# Mutating a minibinder against an importin beta-like SAD2 homolog

An arginine stands out on one helix of this target, a long, positively charged side chain set among leucines, a phenylalanine and a valine. Such a residue offers a partner both a charged tip and a nonpolar stem. The target was an importin beta-like SAD2 homolog from Pentapetalae, possibly a single domain of it, and the binder was a 94-residue helical miniprotein.

Target sequence: CANPDQRRAAELSLNQNQFEPQHLVRLLQIVVEASYDLAIRQLASITLKNIIAEDWAGVPSRILPEDKHVVRQNIPDLIAQVLPILRAQLGECLKTIIHAELSPEQLPNLLHWVNVSLQEQQVYRALFVLRILVRKYQFDQADLQNILVIQIHIYGDPKAVI

Starting binder: MRERLLEKAEEFLEEFIEEDKDSSGAFSLDFVDALALLSIYEKVIKAPKDIDEEEVLEFIKDEIENFKNDPKSAIATLDALLDFLMEKIEENQQ

Here is the predicted structure of the unmutated complex.
């Protein structure tokens, strides 16, 4: 059972202004903390997903850059660690972030991260990100250069494989 | 066993190279698809995990046969493979 004081603290965190400093970080902390009741963790994950969906790509974004950095750095690992019901919400967060931030100039760095993750045996997070990338470009043939960059960085130079 | 799987992957690549020689715009990505499947397969096999290598190989063989009979985009093939692998990893996590 969740500690009553911890439950109360989690509920207060969920009710805070969504754009206050560290609010998204506190939501992430609730999502990953196994001592919290699953319903509270699920609500935190939904709240996090909703804030990111509505405001991450804003011009200007109301989410502080420092909070964006923490979220960006931690979500891929957390997707691999959490229960399936929480994973879906974090997956939507990551999808939103990638769709909002990914440019042709940044795609090689992300694919490098995927490849390194595979080499370091962080397979699930790597495949999760790769699937988001594939689905982003799946039906848009005008993005053939982006498809080629994905293929080269993940699969290597065709000559080198042969 | 790992070496045997790599030999099968190379044989598969040689078959795709032959088909790519006749490629139209739709088939111009067949060679890249073969490299994509082989590269992901190789990396997945090298990572310690609870994925049944025979299931992965059989899935790849089935996908190749489906592609020969009903061609689809390179990216759609990769999407199907990623879904299969992630589902298998999730099953092994309980």
């Amino acid at each position: 059972c969740a500690n009553p004081d911890q439950r109360r603290a989690a509920e207060l965190s969920l009710n805070q202004n969504q754009f206050e400093p560290q609010h998204l970080v506190r939501l992430l902390q609730i999502v990953v903390e196994a001592s919290y009741d699953l319903a509270i963790r699920q609500l935190a994950s939904i709240t996090l997903k909703n804030i990111i969906a509505e405001d991450w790509a804003g011009v200007p974004s109301r989410i502080l850059p420092e909070d964006k950095h923490v979220v960006r750095q931690n979500i891929p690992d957390l997707i691999a660690q959490v229960l399936p019901i929480l994973r879906a919400q974090l997956g939507e967060c990551l999808k939103t972030i990638i769709h909002a931030e990914l440019s042709p100039e940044q795609l090689p760095n992300l694919l490098h991260w995927v490849n390194v993750s595979l080499q370091e045996q962080q397979v699930y997070r790597a495949l999760f990100v790769l699937r988001i990338l594939v689905r982003k470009y799946q039906f848009d043939q005008a993005d053939l250069q982006n498809i080629l960059v994905i293929q080269i960085h993940i699969y290597g130079d065709p000559k080198a494989v042969i | 066993m790992r070496e045997r799987l790599l030999e099968k992957a190379e044989e598969f690549l040689e078959e795709f190279i032959e088909e790519d020689k006749d490629s139209s715009g739709a088939f111009s990505l067949d060679f890249v698809d073969a490299l994509a499947l082989l590269s992901i397969y190789e990396k997945v096999i090298k990572a310690p995990k609870d994925i049944d290598e025979e299931e992965v190989l059989e899935f790849i063989k089935d996908e190749i046969e489906n592609f020969k009979n009903d061609p689809k985009s390179a990216i759609a093939t990769l999407d199907a493979l990623l879904d299969f692998l992630m589902e298998k990893i999730e099953e092994n996590q309980q």

All structures and binding changes here were computed, and none was measured. Each design carried two binder mutations and was compared with the template, meaning the best design up to that point. The first template was the starting binder, which could not be placed reliably on the target.

## K46->E and L82->W

The K46->E, L82->W design made a weaker predicted interaction than the template. It reversed a charge on the binder's helix 2 and put a large indole on helix 4. Neither complex had a trustworthy pose, so contacts could not explain the loss.

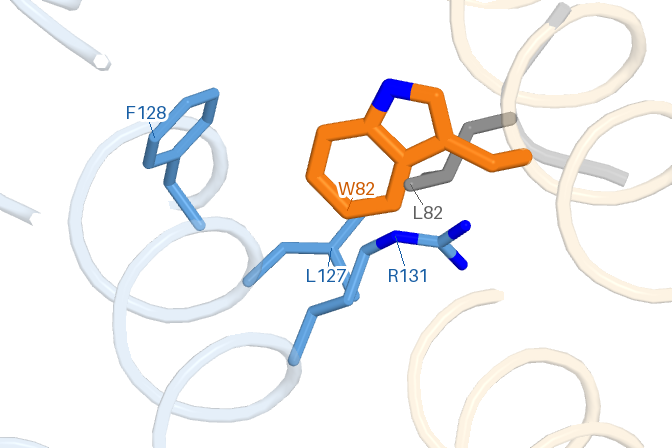
L82->W with target L127, F128 and R131; in close-ups the old side chain is gray, the new one orange and the target's residues blue. The close-ups each come from a single predicted structure, whose polar contacts are dashed; some don't hold up in repeat predictions, and the text doesn't count them.

## A76->F and E90->A

The computed verdict on A76->F with E90->A was reduced binding. Helix 4 gained an aromatic ring and lost a carboxylate, but the binder's position remained uncertain.

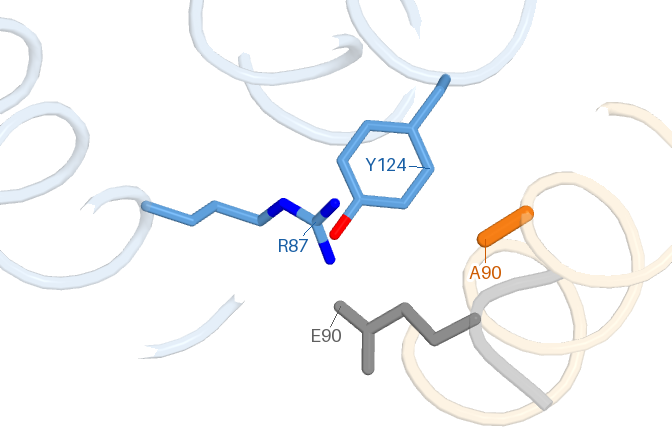
E90->A with target R87 and Y124.

## A76->I and E90->Q

Against the target, A76->I with E90->Q was predicted to perform worse than the template. Glutamine kept glutamate's length without its charge, while isoleucine again enlarged position 76. No dependable interface emerged to show which mattered.

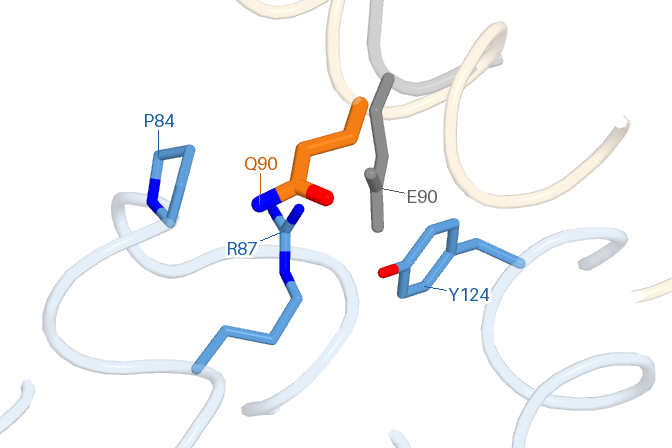
E90->Q with target P84, R87 and Y124.

## I40->D and I75->A

The modelled effect of I40->D with I75->A on binding was unfavorable. Helices 2 and 4 each lost an isoleucine, one to a charge and one to a methyl group. Less hydrophobic surface may have hurt, though there were no reliable contacts to check.

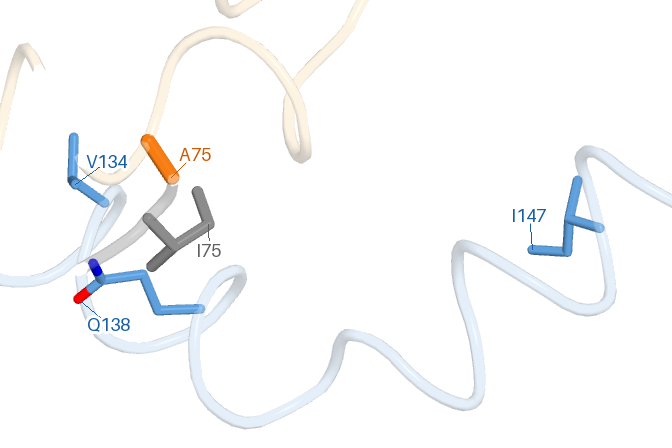
I75->A with target V134, Q138 and I147.

## L82->M and I89->N

With L82->M and I89->N, the predicted interaction lost strength against the template. Helix 4 received a flexible hydrophobic side chain and a small polar one, and the docking stayed unresolved.

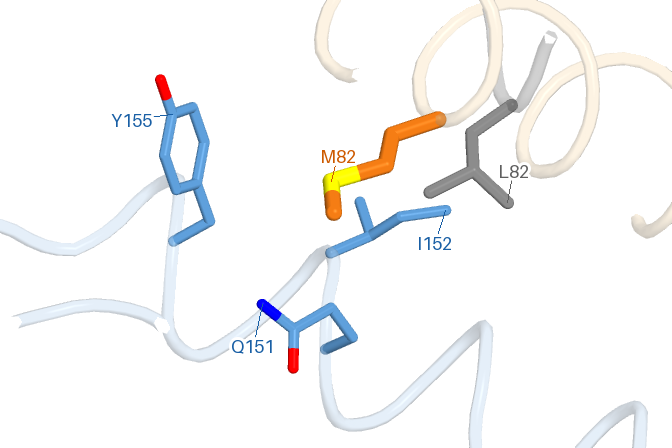
L82->M with target Q151, I152 and Y155.

## I75->E and A76->S

For I75->E with A76->S, the prediction was reduced binding. These neighbors on helix 4 both became more polar, and again no credible pose explained the result.

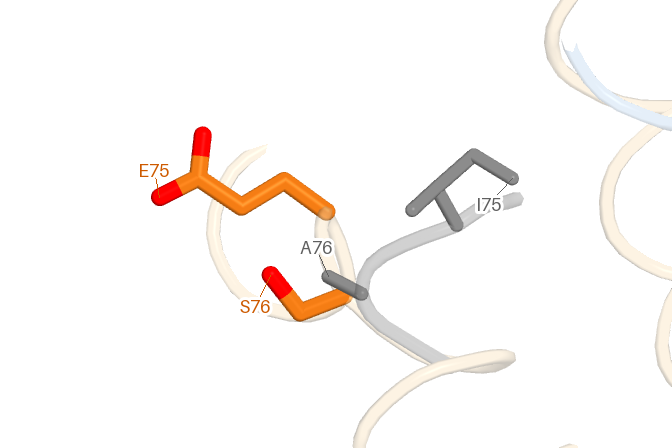
I75->E and A76->S, with no target residue near enough to draw.

## L35->Y and L85->W

The L35->Y, L85->W form fared worse than the template in the computed complex. Leucines on helices 2 and 4 became bulky aromatics, yet the binder still had no settled place on the target.

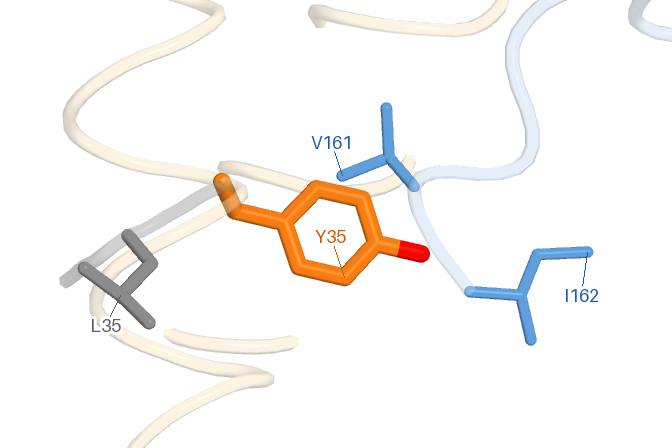
L35->Y with target V161 and I162.

## L35->F and I40->P

Together, L35->F and I40->P had an unfavorable predicted effect on binding. Both lay in helix 2, which proline could have disturbed because it lacks a backbone amide hydrogen. The pose was too uncertain to say more, and the starting binder remained the template.

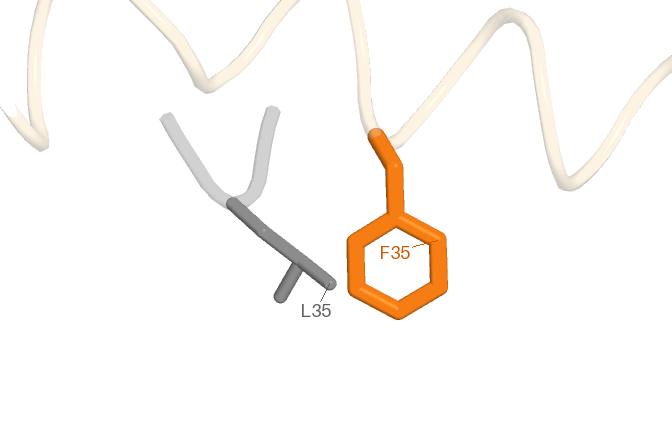
L35->F, with no target residue near enough to draw.

## A36->V and L82->I

The A36->V, L82->I design gained predicted strength over the template, and a definite pose appeared. On helix 4, I82 settled against target L127, L130 and R131, while V36 on helix 2 only grazed target V149 and I152.

Isoleucine is the same size as leucine but branches nearer the backbone, and that shape may have suited the target's leucines and arginine stem. The contacts pointed toward I82, although neither mutation was tested alone. Both were carried forward.

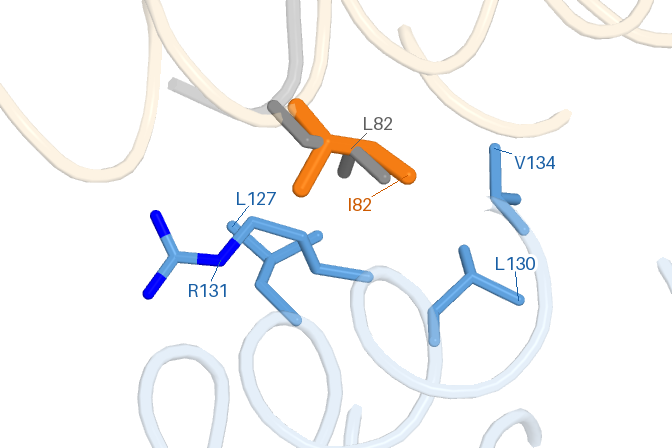
L82->I with target L127, L130, R131 and V134.

## P48->H and M86->L

The computed verdict on P48->H with M86->L was improved binding. In a binder loop, P48 had merely brushed target Q121 and V123, whereas H48 rested against V123. On helix 4, L86 kept methionine's contacts with target Y124, L127 and R131 but gave up F128.

The pose shifted, separating binder L35 from target H153 and binder I75 from target Q145. Firmer loop contact or the less flexible leucine may have outweighed those losses. This design became the template.

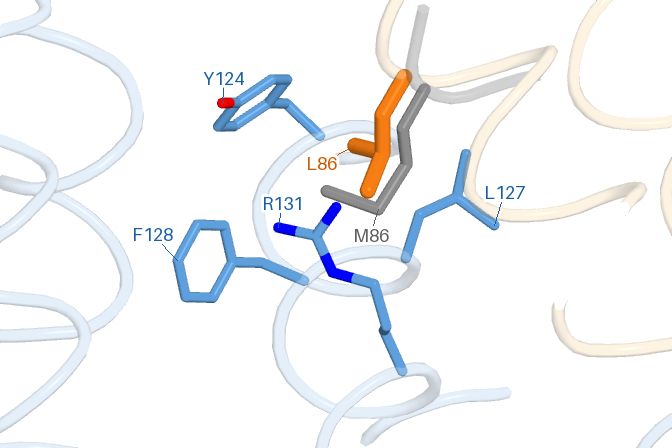
M86->L with target Y124, L127, F128 and R131.

## K46->A and I82->H

Against the target, K46->A with I82->H was predicted to perform far worse than the template, and the pose was no longer reliable. K46 on helix 2 had only skimmed target Q121, but I82 had lain against target L127, L130 and R131. A polar imidazole on that largely nonpolar patch seemed the likelier cause, though the lysine's loss could have contributed.

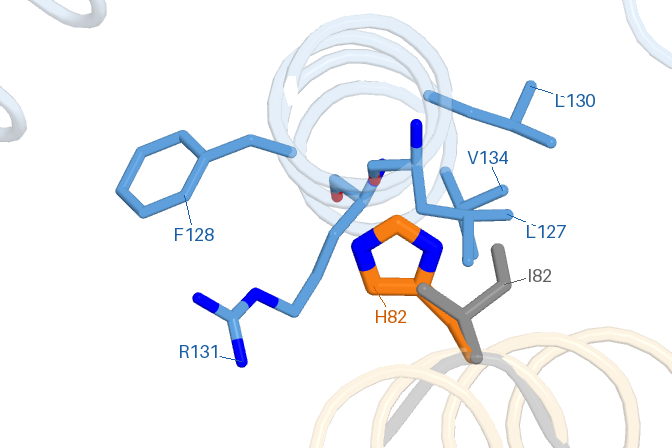
I82->H with target L127, F128, L130, R131 and V134.

## V32->F and I89->F

The modelled effect of V32->F with I89->F was unfavorable for binding. On helix 2, V32 had touched target Q151, whereas F32 reached P158 and I162 instead. On helix 4, F89 kept isoleucine's contact with target Y124 and added V123.

Binder V36 also gained target Y155, and binder L86 gained F128. These extra contacts did not explain the decline, and the template stood.

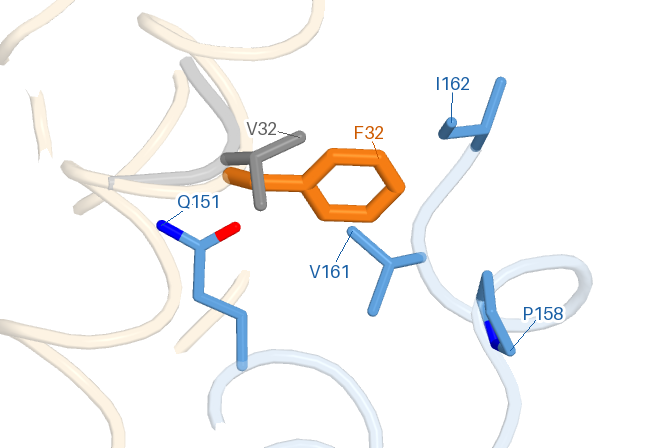
V32->F with target Q151, P158, V161 and I162.

## D83->R and L86->S

With D83->R and L86->S, the predicted interaction became far weaker than the template's, and the binder lost its defined position. D83 had formed salt bridges with target R131 and R135, and L86 had covered target Y124, L127 and R131.

Arginine would bring like charges together, while serine is too small and polar to replace leucine's packing. Either change to helix 4 could have done the damage.

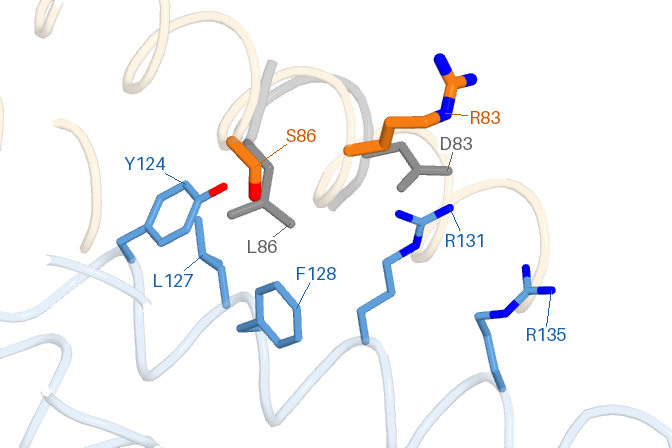
D83->R and L86->S with target Y124, L127, F128, R131 and R135.

## D30->A and I40->L

For D30->A with I40->L, both on helix 2, the prediction was greatly improved binding. Position 30 had no persistent target contact before or after. I40 had only grazed target L127 and L130, but L40 pressed against L130.

The pose shifted, bringing binder R2 onto target Y155, V44 onto L127 and L78 onto I154, while binder A47 left target V123. Leucine, branching farther from the backbone, may have let the helix seat better. Alanine favors helices more than aspartate does and could have helped indirectly. Both mutations entered the template.

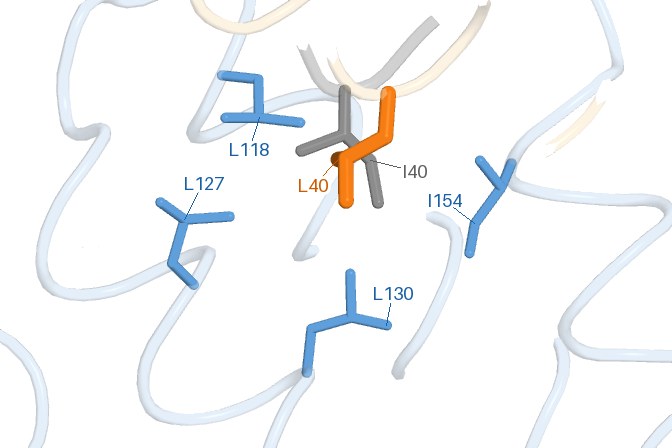
I40->L with target L118, L127, L130 and I154.

## I82->F and E90->D

The I82->F, E90->D form did far worse than the template in the prediction and could not be docked with confidence. I82 had nestled among target L127, L130, R131 and V134, where a phenyl ring may not have fitted. Farther along helix 4, E90 had both leaned on and hydrogen-bonded to target Y124, which the shorter aspartate might not reach. The two effects could not be separated.

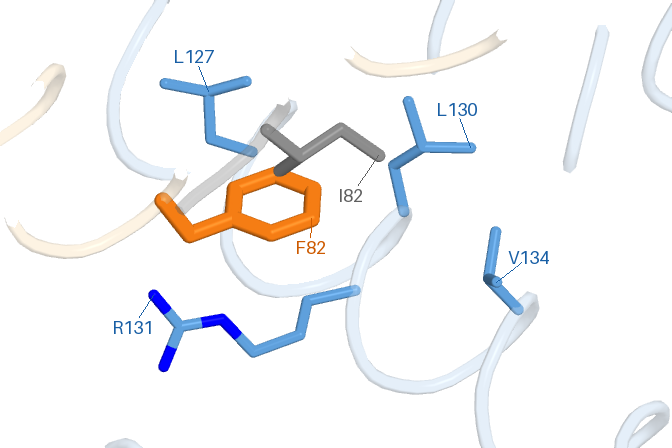
I82->F with target L127, L130, R131 and V134.

## L35->A and S39->I

On helix 2, L35->A and S39->I had an unfavorable computed effect on binding. A35 still touched target Y155, as leucine had. S39 had lain against target I154 and Y155, but I39 kept only Y155.

The pose moved. Binder V32 met target Q151, D33 hydrogen-bonded to that same glutamine, and V36 reached target Y155. However, binder R2 left Y155, and binder K43 lost its hydrogen bonds to target N115 and the backbone of I154. Exchanging large and small side chains may have displaced the helix, and the pair was not kept.

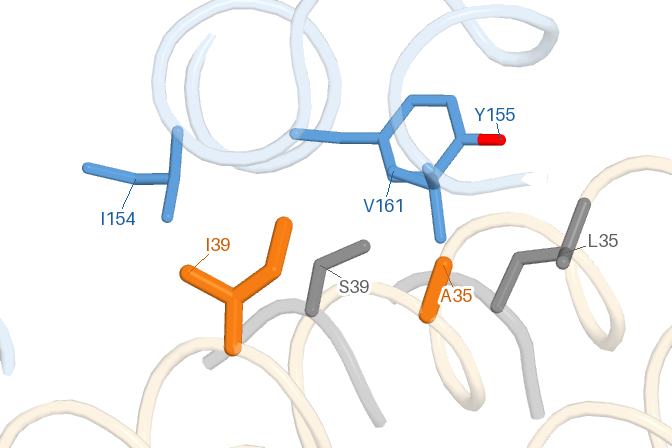
L35->A and S39->I with target I154, Y155 and V161.

## R2->F and V32->T

The R2->F, V32->T design lost predicted strength against the template. R2 on helix 1 had rested on target Y155, whereas F2 found no lasting partner. On helix 2, T32 made fuller contact with target Q151 than valine's glancing one.

Binder S39 lost target I154, and binder K43 again lost its hydrogen bonds to target N115 and the I154 backbone. Those losses plausibly outweighed the gain at Q151.

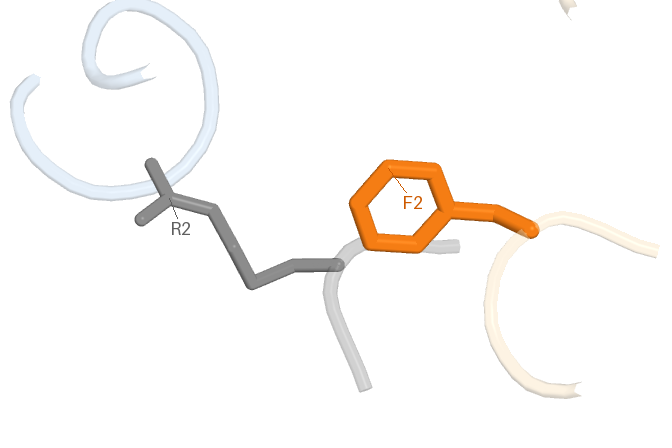
R2->F, with no target residue near enough to draw.

## The resulting design

The best design carried D30->A, A36->V, I40->L, P48->H, L82->I and M86->L. It was predicted to bind far better than the starting binder, through a confidently modelled interface.

Final binder: MRERLLEKAEEFLEEFIEEDKDSSGAFSLAFVDALVLLSLYEKVIKAHKDIDEEEVLEFIKDEIENFKNDPKSAIATLDALIDFLLEKIEENQQ

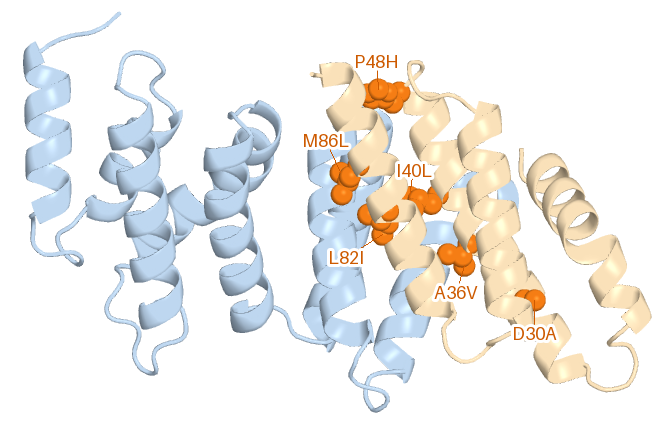
The whole final complex, with the target pale blue, the binder pale orange and side chains that differ from the start as orange spheres.

## What the target wants from a binder

The predictions favored a pair of binder helices presenting mid-sized aliphatic side chains. On helix 4, I82 and L86 shared target L127 and R131, flanked by I75 and L78 against target V134 and by I89 against target V123. On helix 2, L40 met target L130 and V44 met V123 and L127, while L35, V36 and the small S39 covered target Q151, I154 and Y155. Shape appeared to matter, since the favored designs had isoleucine at 82 but leucine at 40.

Around this core, the models favored complementary polar groups. Binder D79 paired with target R135, D83 with R131 and R135, and E90 hydrogen-bonded to target Y124. Binder K43 reached target N115 and the backbone of H153 and I154. At the edges, binder R2 lay on target Y155 and H48 on target V123.

The predictions argued against rings at binder position 82, a positive charge at 83, a small polar residue at 86, aspartate or proline at 40, shortening or neutralizing E90, and changes that cost K43 its hydrogen bonds. Every design that introduced phenylalanine, tyrosine or tryptophan lowered predicted binding, even when it added contacts. Because mutations always came in pairs, each preference at a single position remains an inference.